A nanobody on a LysR family transcriptional regulator: questions on the interface

The most distinctive residue of this site is a phenylalanine, the only aromatic side chain on a mostly helical surface where polar and charged residues outnumber greasy ones. It belongs to the target, a LysR family transcriptional regulator from Pseudomonadota, a family of proteins that bind DNA and control genes. The binder is a nanobody, which touches the target through three loops, CDR1, CDR2 and CDR3. Both chains are numbered sequentially from their first residue.

Target sequence: MEIDEDMTLKKIQTVLAFMRCGNLSKTAAEMQLSNVSVHKALHSLESALRCPLFKNEGRNLIPLKSAYVFEERAQKIVQDIFITVNKTREA

Starting binder: QVQLVESGGGSVQAGGSLRLSCAASGKTSNIFLLGWFRQAPGKEREGVAALNRVLGTTYYADSVKGRFTVSLDNAKNTVYLQMNSLKPEDTALYYCAASSNFGGYLGSAEDYDYWGQGTQVTVSA

The two are predicted to dock like this:
């Protein structure tokens, strides 16, 4: 199974920031994005994974167990990407 | 291993502005968090503003929201604190701090590994 090309680093970062912040508005503020952009990134990543990460409860997005699994694995991936970039620049 | 050098402190009247700089050098490739803390005489050190370099998220203490802005120049490994609308209660020694703890809280001093010497900010009424 190929990795979907619509699964971008920016969308992964946005999901991780949402998991830390807990709501769309705080996430958007901390990432200097609009609420619409954050919401769109979350759902675009779900679509790319073909797996729901969040459910709606009224106006709130609530993480499912799949979101926590994703978070645990994805945090390591983004850290390694960041370290790789920095070490490459120091070469 | 990581050295942090602050600059830009000084004296200013209330309502004024200052811009602090913190140059990071050494082995910075795994430094994920960068931030500013302050300590006023007789008070505990408190988080002011910080950022996560990996996620691009920021933290601000409630007392400084809307007045202070933290930013990063990745090319120079330099973090900045733009301080506008300064008040006498902003008077403190300002420290730059860095952390390799990705899971750390941006505003929590205990999660930071490296500290600068501090730069004094004095705001007169």
């Amino acid at each position: 199974m190929e990795i979907d090309e619509d699964m971008t680093l920016k969308k992964i970062q946005t999901v991780l920031a949402f998991m830390r912040c807990g709501n769309l508005s705080k996430t958007a503020a901390e990432m200097q994005l609009s609420n619409v952009s954050v919401h769109k990134a979350l759902h675009s990543l779900e679509s790319a994974l073909r797996c729901p990460l969040f459910k709606n409860e009224g106006r709130n997005l609530i993480p499912l167990k799949s979101a926590y699994v994703f978070e645990e694995r994805a945090q390591k991936i983004v850290q390694d990407i960041f370290i790789t970039v920095n070490k490459t620049r120091e070469a | 291993q990581v050295q942090l050098v602050e600059s830009g402190g000084g004296s200013v009247q209330a309502g004024g502005s200052l811009r602090l700089s913190c140059a990071a050098s050494g082995k910075t490739s795994n430094i994920f968090l960068l931030g500013w803390f302050r300590q006023a005489p007789g008070k505990e050190r408190e988080g002011v503003a910080a950022l996560n370099r990996v996620l691009g998220t920021t933290y601000y203490a409630d007392s400084v929201k809307g007045r202070f802005t933290v930013s990063l120049d990745n090319a120079k490994n330099t973090v900045y604190l733009q301080m506008n609308s300064l008040k006498p209660e902003d008077t403190a020694l300002y420290y730059c701090a860095a952390s390799s703890n990705f899971g750390g809280y941006l505003g929590s001093a205990e999660d930071y590994d490296y500290w600068g010497q501090g730069t004094q900010v004095t705001v007169s009424a």

The phenylalanine is target Phe82. In the starting model, the binder's Phe32 (CDR1), Arg53 and Val54 (both CDR2) all lie against it. Nearby, the binder's Leu55 covers target Leu16, Thr57 and Thr58 meet target Glu30, Phe102 (CDR3) rests on target Gln75 and Gln79, and Ser29 (CDR1) sits at target Asn86.

Structures and outcomes alike are computed by a model that scores predicted interfaces; nothing here is measured. The baseline is the best design so far. A mutant replaces it only if predicted to bind better; otherwise its changes are dropped.

Q: True or false: compared with the baseline, S29N, R53K and T57V together change binding to the target very little.
A: False; predicted binding deteriorates sharply. In the baseline, the backbone of the binder's Ser29 hydrogen-bonds to target Asn86, Arg53 lies on target Phe82, and Thr57 touches target Glu30. The mutant has no reliably predicted placement, so its new contacts can't be read. Valine can't offer Glu30 the hydroxyl that threonine has, which may matter, but three changes arrive at once and none can be singled out.

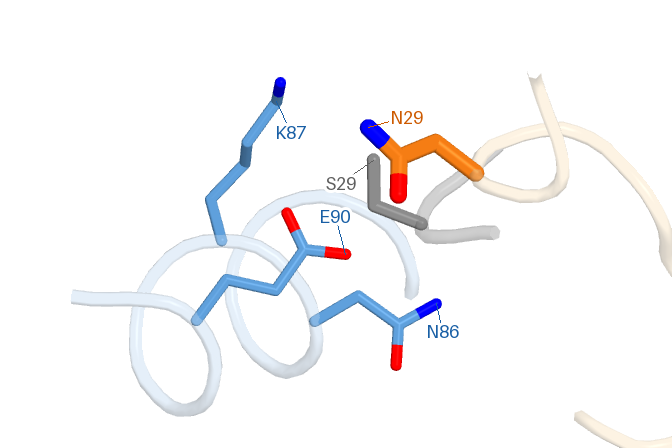
S29N near target Asn86, Lys87 and Glu90, with the old side chain in gray, the new one in orange and the target's residues in blue. The close-ups each come from a single predicted structure, whose polar contacts are dashed; the text goes by what most predictions agree on, which may be fewer bonds.

Q: If F32L, G56I and F102L were made, would you call the result a stronger or weaker binder?
A: Weaker, by prediction. The binder's Phe32 lies against target Gln79, Phe82 and Ile83, and Phe102 covers target Gln75 and Gln79. Gly56, in CDR2, only grazes target Glu30 and Met31. The model is unsure where the mutant sits. Leucine is greasy but not aromatic, so a likely cost is the loss of two flat rings, though the bulkier residue at 56 could also contribute.

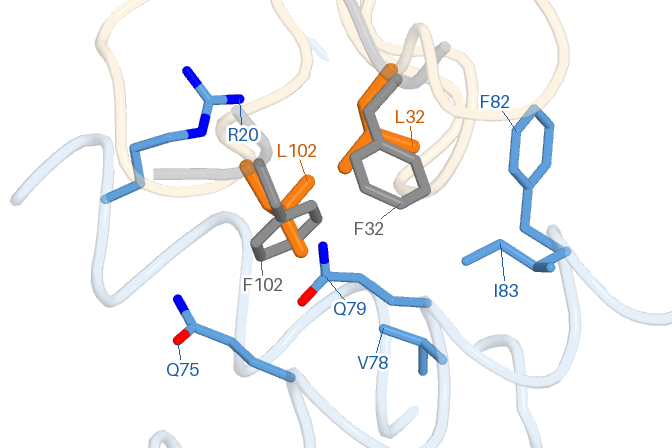
F102L and F32L, with target Arg20, Gln75, Val78, Gln79, Phe82 and Ile83.

Q: Is this binder a worse binder after S29R and T57P than the baseline is?
A: Yes, it is predicted to bind far worse. Position 29 is the CDR1 contact with target Asn86, and 57 is the CDR2 contact with target Glu30. With both changed, the model finds no dependable pose. Arginine is much larger than serine and may crowd its surroundings, while proline stiffens the backbone. The pair doesn't reveal which matters more.

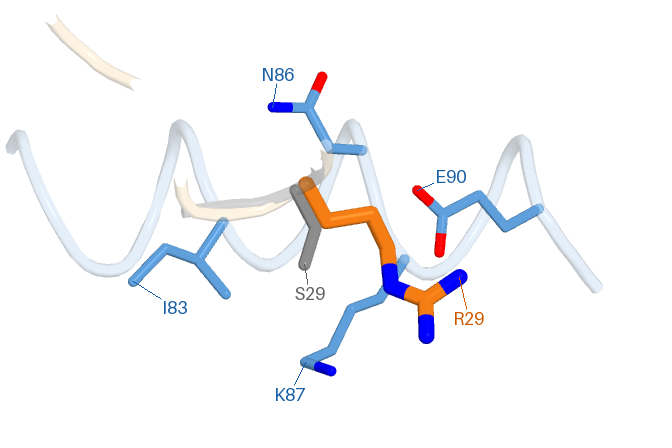
S29R laid onto the earlier design's pose, with target Ile83, Asn86, Lys87 and Glu90.

Q: Say whether R53K and L55I, made together, hurt or help the binder's binding to the target.
A: They hurt, and the predicted loss is large. Both residues are in CDR2: Arg53 lies over target Phe82, and Leu55 packs against target Leu16. The changes look mild, since lysine keeps the positive charge and isoleucine keeps the greasy character, yet the predicted placement is lost. Perhaps side-chain shape matters here as well as chemical type, but the two changes are not separated.

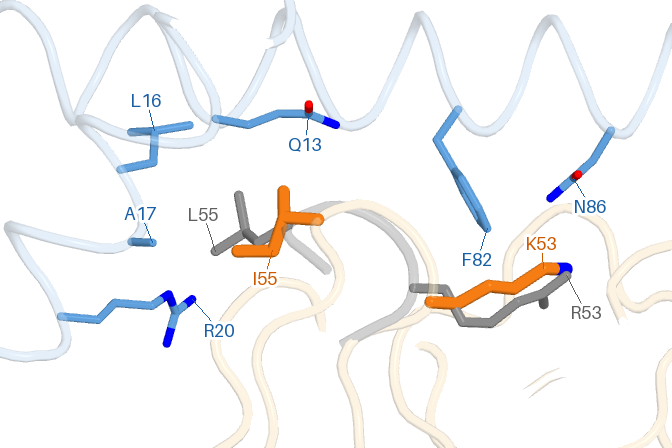
L55I and R53K laid onto the earlier design's pose, with target Gln13, Leu16, Ala17, Arg20, Phe82 and Asn86.

Q: True or false: L55E and T58Q leave binding to the target much as it is in the baseline.
A: False; the model expects much poorer binding. The binder's Leu55 touches target Leu16, and Thr58 pairs backbone to backbone with target Glu30. No trustworthy pose remains for the mutant. A charged glutamate is a poor substitute for leucine beside another leucine, which is a plausible reason. The part played by T58Q stays unknown.

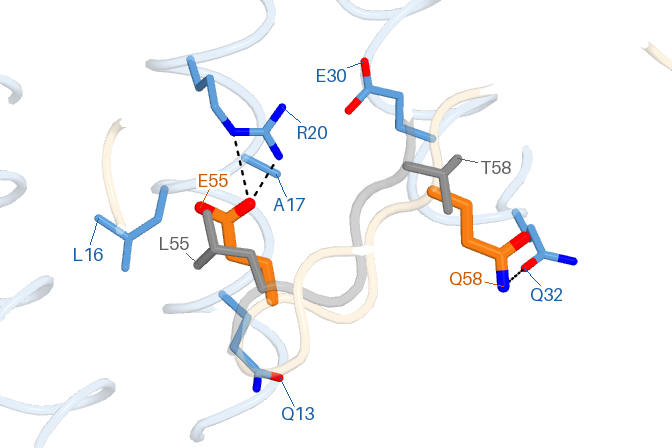
L55E and T58Q, with target Gln13, Leu16, Ala17, Arg20, Glu30 and Gln32.

Q: If T58R and E110K were made, would the result be a stronger or weaker binder?
A: Stronger, according to the model, and both changes enter the baseline. At the end of CDR2, residue 58 keeps its backbone pairing with target Glu30, and the new arginine also hydrogen-bonds to and packs against target Gln32. Arginine's longer polar side chain probably makes that reach possible. Residue 110, in CDR3, has no steady target contact before or after, so the contacts don't show what E110K adds, if anything.

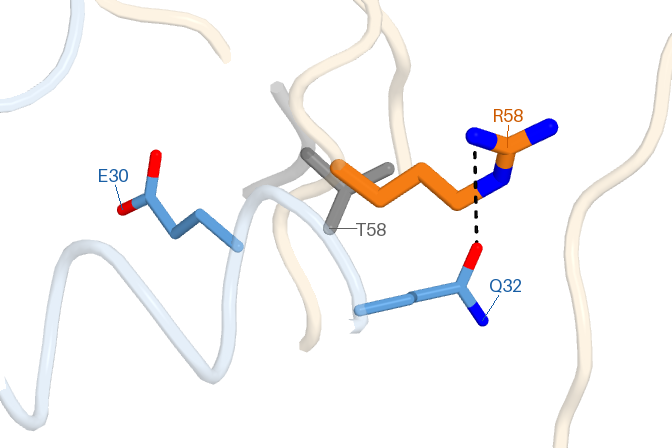
T58R, with target Glu30 and Gln32.

Q: Is the binder worse than the new baseline after R53K and L55E?
A: Yes, much worse by prediction. The binder's Arg53 still covers target Phe82, while Leu55 now touches target Gln13, Leu16 and Arg20. The mutant loses its confident placement. Glutamate might have been expected to suit the positive charge of Arg20, but any such gain evidently doesn't rescue the pair; putting a charge where leucine meets Leu16 may be the larger cost.

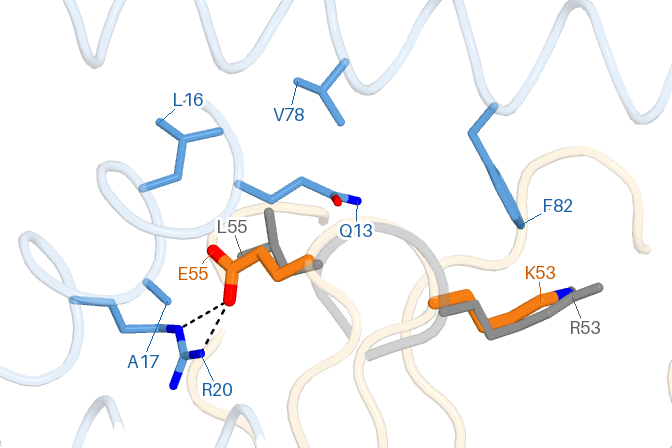
L55E and R53K, with target Gln13, Leu16, Ala17, Arg20, Val78 and Phe82.

Q: Say whether T28L, S29N and V54T, as a set, hurt or help binding to the target.
A: They hurt badly in the model's estimate. In CDR1, the binder's Thr28 makes only slight contact with target Asn86, and the backbone of Ser29 hydrogen-bonds to that same residue. In CDR2, Val54 packs against target Val78 and Phe82, and its backbone bonds to target Gln13. The pose becomes uncertain. Threonine is close to valine in size but more polar, a possible drawback beside Val78 and Phe82, though the blame can't be divided among three changes.

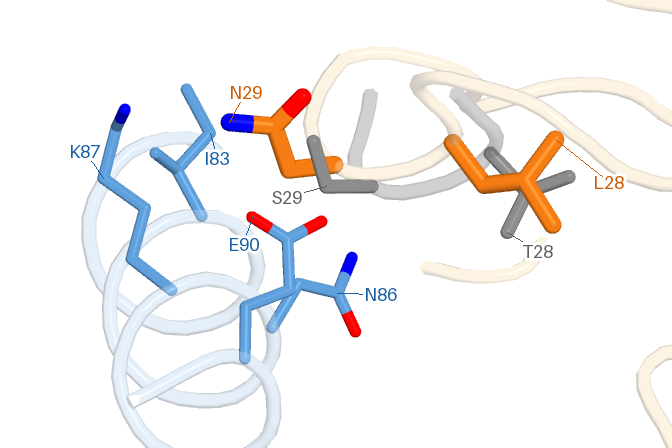
S29N and T28L, with target Ile83, Asn86, Lys87 and Glu90.

Q: True or false: L55V and F102V make little difference to binding.
A: False; a steep drop is predicted. The binder's Leu55 spans target Gln13, Leu16 and Arg20. Its Phe102 packs on target Arg20, Gln75 and Gln79, with a backbone hydrogen bond to Arg20. With valine at both positions, the model can't place the binder securely. Valine is smaller than either original residue, so lost coverage is a reasonable inference, with the share of each change unresolved.

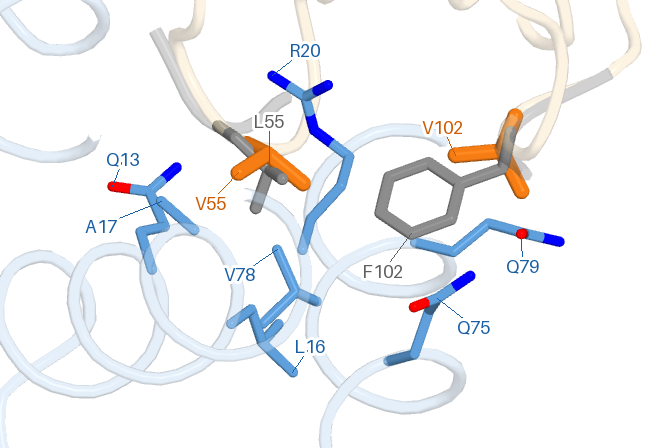
L55V and F102V, with target Gln13, Leu16, Ala17, Arg20, Gln75, Val78 and Gln79.

Q: With T28D and V54I made, is the binder stronger or weaker than the baseline?
A: Weaker, and by a wide predicted margin. The binder's Thr28 is a marginal neighbor of target Asn86; Val54 sits on target Val78 and Phe82. The mutant yields no pose worth trusting. Isoleucine is as greasy as valine but larger, so it may fit poorly at 54. The new negative charge at 28 could equally be at fault.

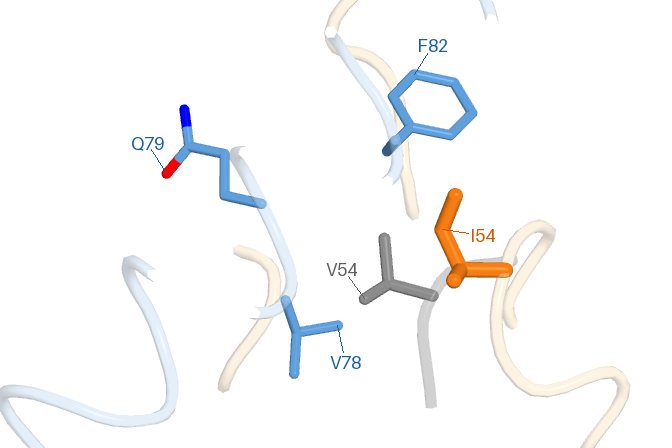
V54I, with target Val78, Gln79 and Phe82.

Q: Is this binder a worse binder after R53L and G104S than the baseline is?
A: Yes, it is expected to bind far worse. The binder's Arg53 lies on target Phe82, and Gly104, in CDR3, just reaches target Arg20. Leucine could still offer Phe82 a greasy surface, but it lacks arginine's charge and length. That may be why the placement fails, unless the added side chain at 104 is responsible.

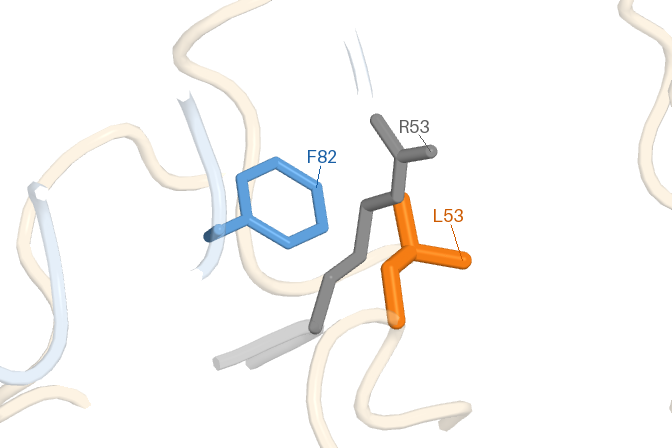
R53L, with target Phe82.

Q: Say whether T57K and R58T hurt or help binding.
A: They hurt, with a large predicted loss. The binder's Thr57 touches target Glu30, and Arg58 contacts target Gln32 as well as pairing with the Glu30 backbone. R58T restores the starting residue and gives up the longer side chain. Lysine at 57 has a charge opposite to that of Glu30, yet the model no longer settles on a pose. The contacts don't explain so large a loss.

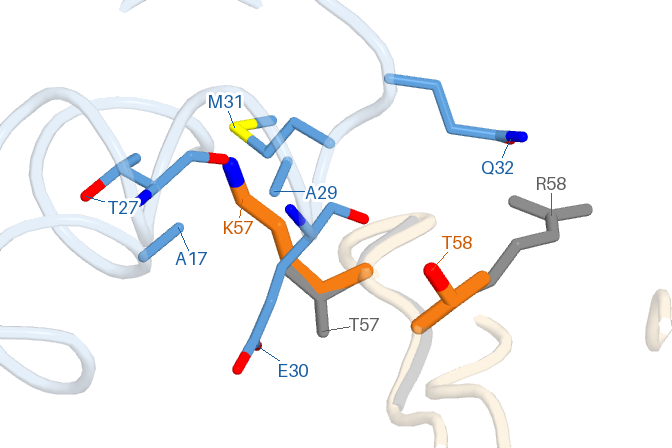
T57K and R58T laid onto the earlier design's pose, with target Ala17, Thr27, Ala29, Glu30, Met31 and Gln32.

Q: True or false: F32S and F102W leave binding almost unchanged.
A: False; binding is predicted to deteriorate, though here the new contacts can be read. Tryptophan at 102 still packs on target Gln75 and Gln79, adds a hydrogen bond to Gln79, and keeps the backbone bond to target Arg20. Serine at 32 keeps only a faint touch on target Phe82, losing Gln79 and Ile83. The binder's Asn30 also leaves Ile83, and Leu55 leaves Gln13, while Gly103 gains a backbone bond to Arg20. Serine is probably too small to replace the ring at 32, though the two changes are untested apart.

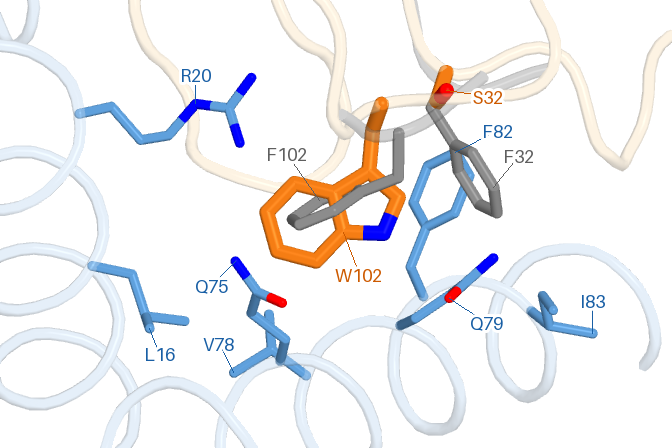
F102W and F32S, with target Leu16, Arg20, Gln75, Val78, Gln79, Phe82 and Ile83.

Q: If T28L and L55N were made, would you expect a stronger or weaker binder?
A: Weaker, and greatly so by prediction. The binder's Thr28 hardly meets target Asn86, whereas Leu55 packs on target Gln13, Leu16 and Arg20. The mutant's position can't be predicted with confidence. Asparagine is polar and shorter than leucine, a likely handicap against Leu16, but T28L may share the blame.

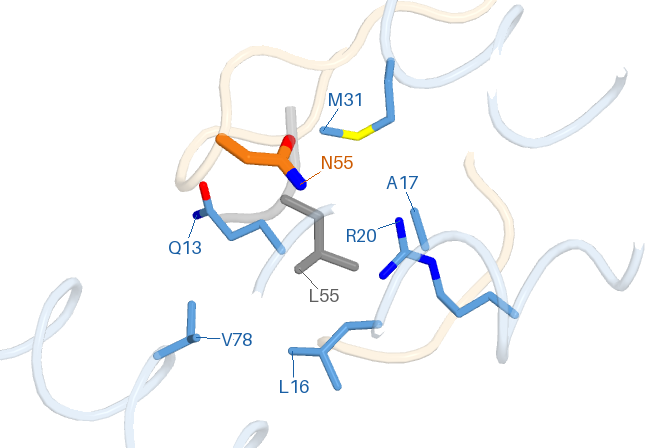
L55N, with target Gln13, Leu16, Ala17, Arg20, Met31 and Val78.

Q: Is the binder worse than the baseline after N30H, V54A and Y105E?
A: No, it is predicted to bind better, and all three changes are kept. In CDR1, histidine at 30 packs on target Ile83 as asparagine did. Alanine at 54 keeps its backbone bond to target Gln13 and its contact with Phe82 but gives up Val78, which the binder's Phe102 now covers while losing its backbone bond to target Arg20. The smaller alanine may make room for that shift. Residue 105, in CDR3, has no steady contact either way, and the source of the gain isn't isolated.

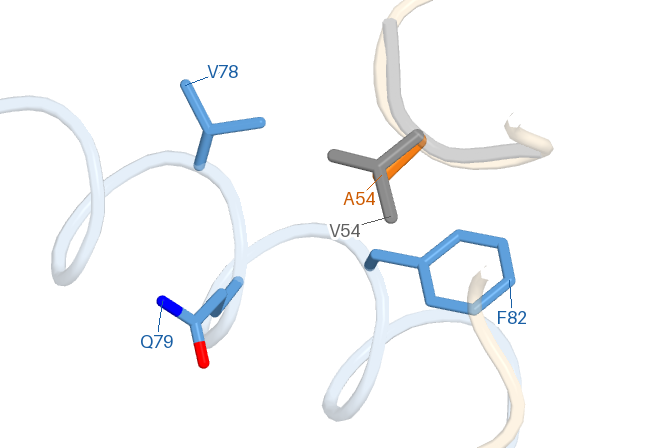
V54A, with target Val78, Gln79 and Phe82.

Q: Say whether S29Y and F102E hurt or help the binder's binding to the target.
A: They hurt, and severely in the model's view. The binder's Ser29 holds target Asn86 through its backbone and packs on target Lys87; Phe102 lies on target Gln75, Val78 and Gln79. No firm pose survives. Glutamate replaces a greasy ring with a charge, which suits Val78 poorly, while the bulk of tyrosine at 29 may also interfere.

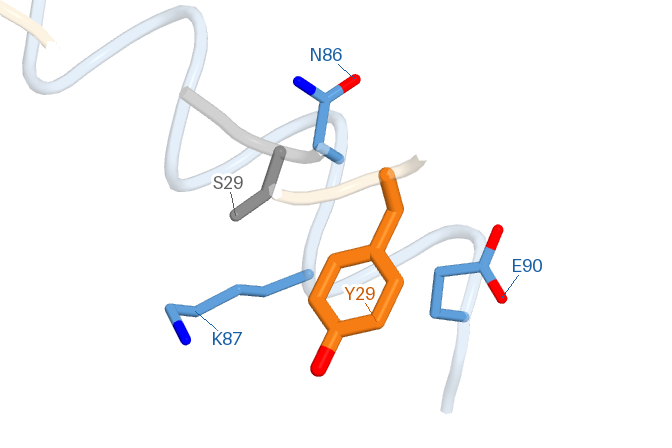
S29Y, with target Asn86, Lys87 and Glu90.

Q: True or false: R58Y and L106K change binding to the target very little.
A: False; binding is predicted to improve, and both changes join the baseline. Tyrosine at 58 keeps the backbone pairing with target Glu30 and packs on target Gln32. In CDR3, Leu106 only brushed Glu30, whereas lysine forms a salt bridge with it. The binder's Leu55 also regains contact with target Arg20. Pairing opposite charges at Glu30 is a plausible source of the gain, though R58Y comes with it.

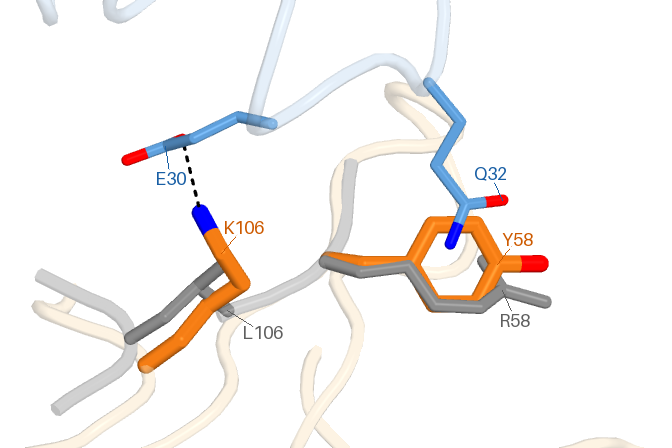
R58Y and L106K, with target Glu30 and Gln32.

The last baseline is the best design overall, predicted to bind far better than the start. It carries N30H, V54A, T58Y, Y105E, L106K and E110K.

Final binder: QVQLVESGGGSVQAGGSLRLSCAASGKTSHIFLLGWFRQAPGKEREGVAALNRALGTYYYADSVKGRFTVSLDNAKNTVYLQMNSLKPEDTALYYCAASSNFGGEKGSAKDYDYWGQGTQVTVSA

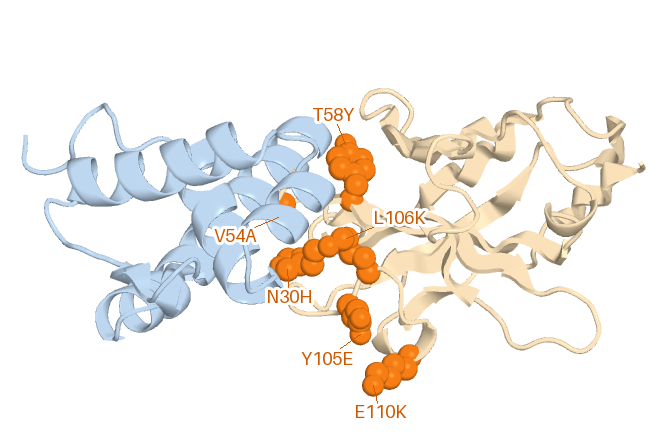
The whole final complex, with the target in pale blue, the binder in pale orange, and the side chains that differ from the start as orange spheres.

What does this target want from a binder? The predictions favor a greasy, aromatic center with polar and charged contacts at its edge. Around target Phe82, they favor keeping Phe32 and Arg53 in the binder; lysine and leucine at 53 appear only in losing mutants, always with other changes. A small alanine is accepted at 54, while threonine and isoleucine occur only in losing combinations. At 55, leucine suits target Leu16 and Arg20, and isoleucine, valine, asparagine and glutamate all accompany losses. At 102, phenylalanine is the safest choice: leucine, valine and glutamate fare badly in company, and tryptophan keeps most contacts in a mutant that also loses Phe32.

At the edge, target Glu30 and Gln32 favor a long or aromatic side chain at 58, where arginine and then tyrosine appear in improved designs, and a positive charge at 106. That charge isn't welcome just anywhere near Glu30, since lysine at 57 appears in a losing pair. Threonine at 57 and small Ser29, beside target Asn86, are best left alone, as every replacement tried there comes with a large predicted loss. Because all these changes were made in groups, each lesson about a single position is a guide, not a proof.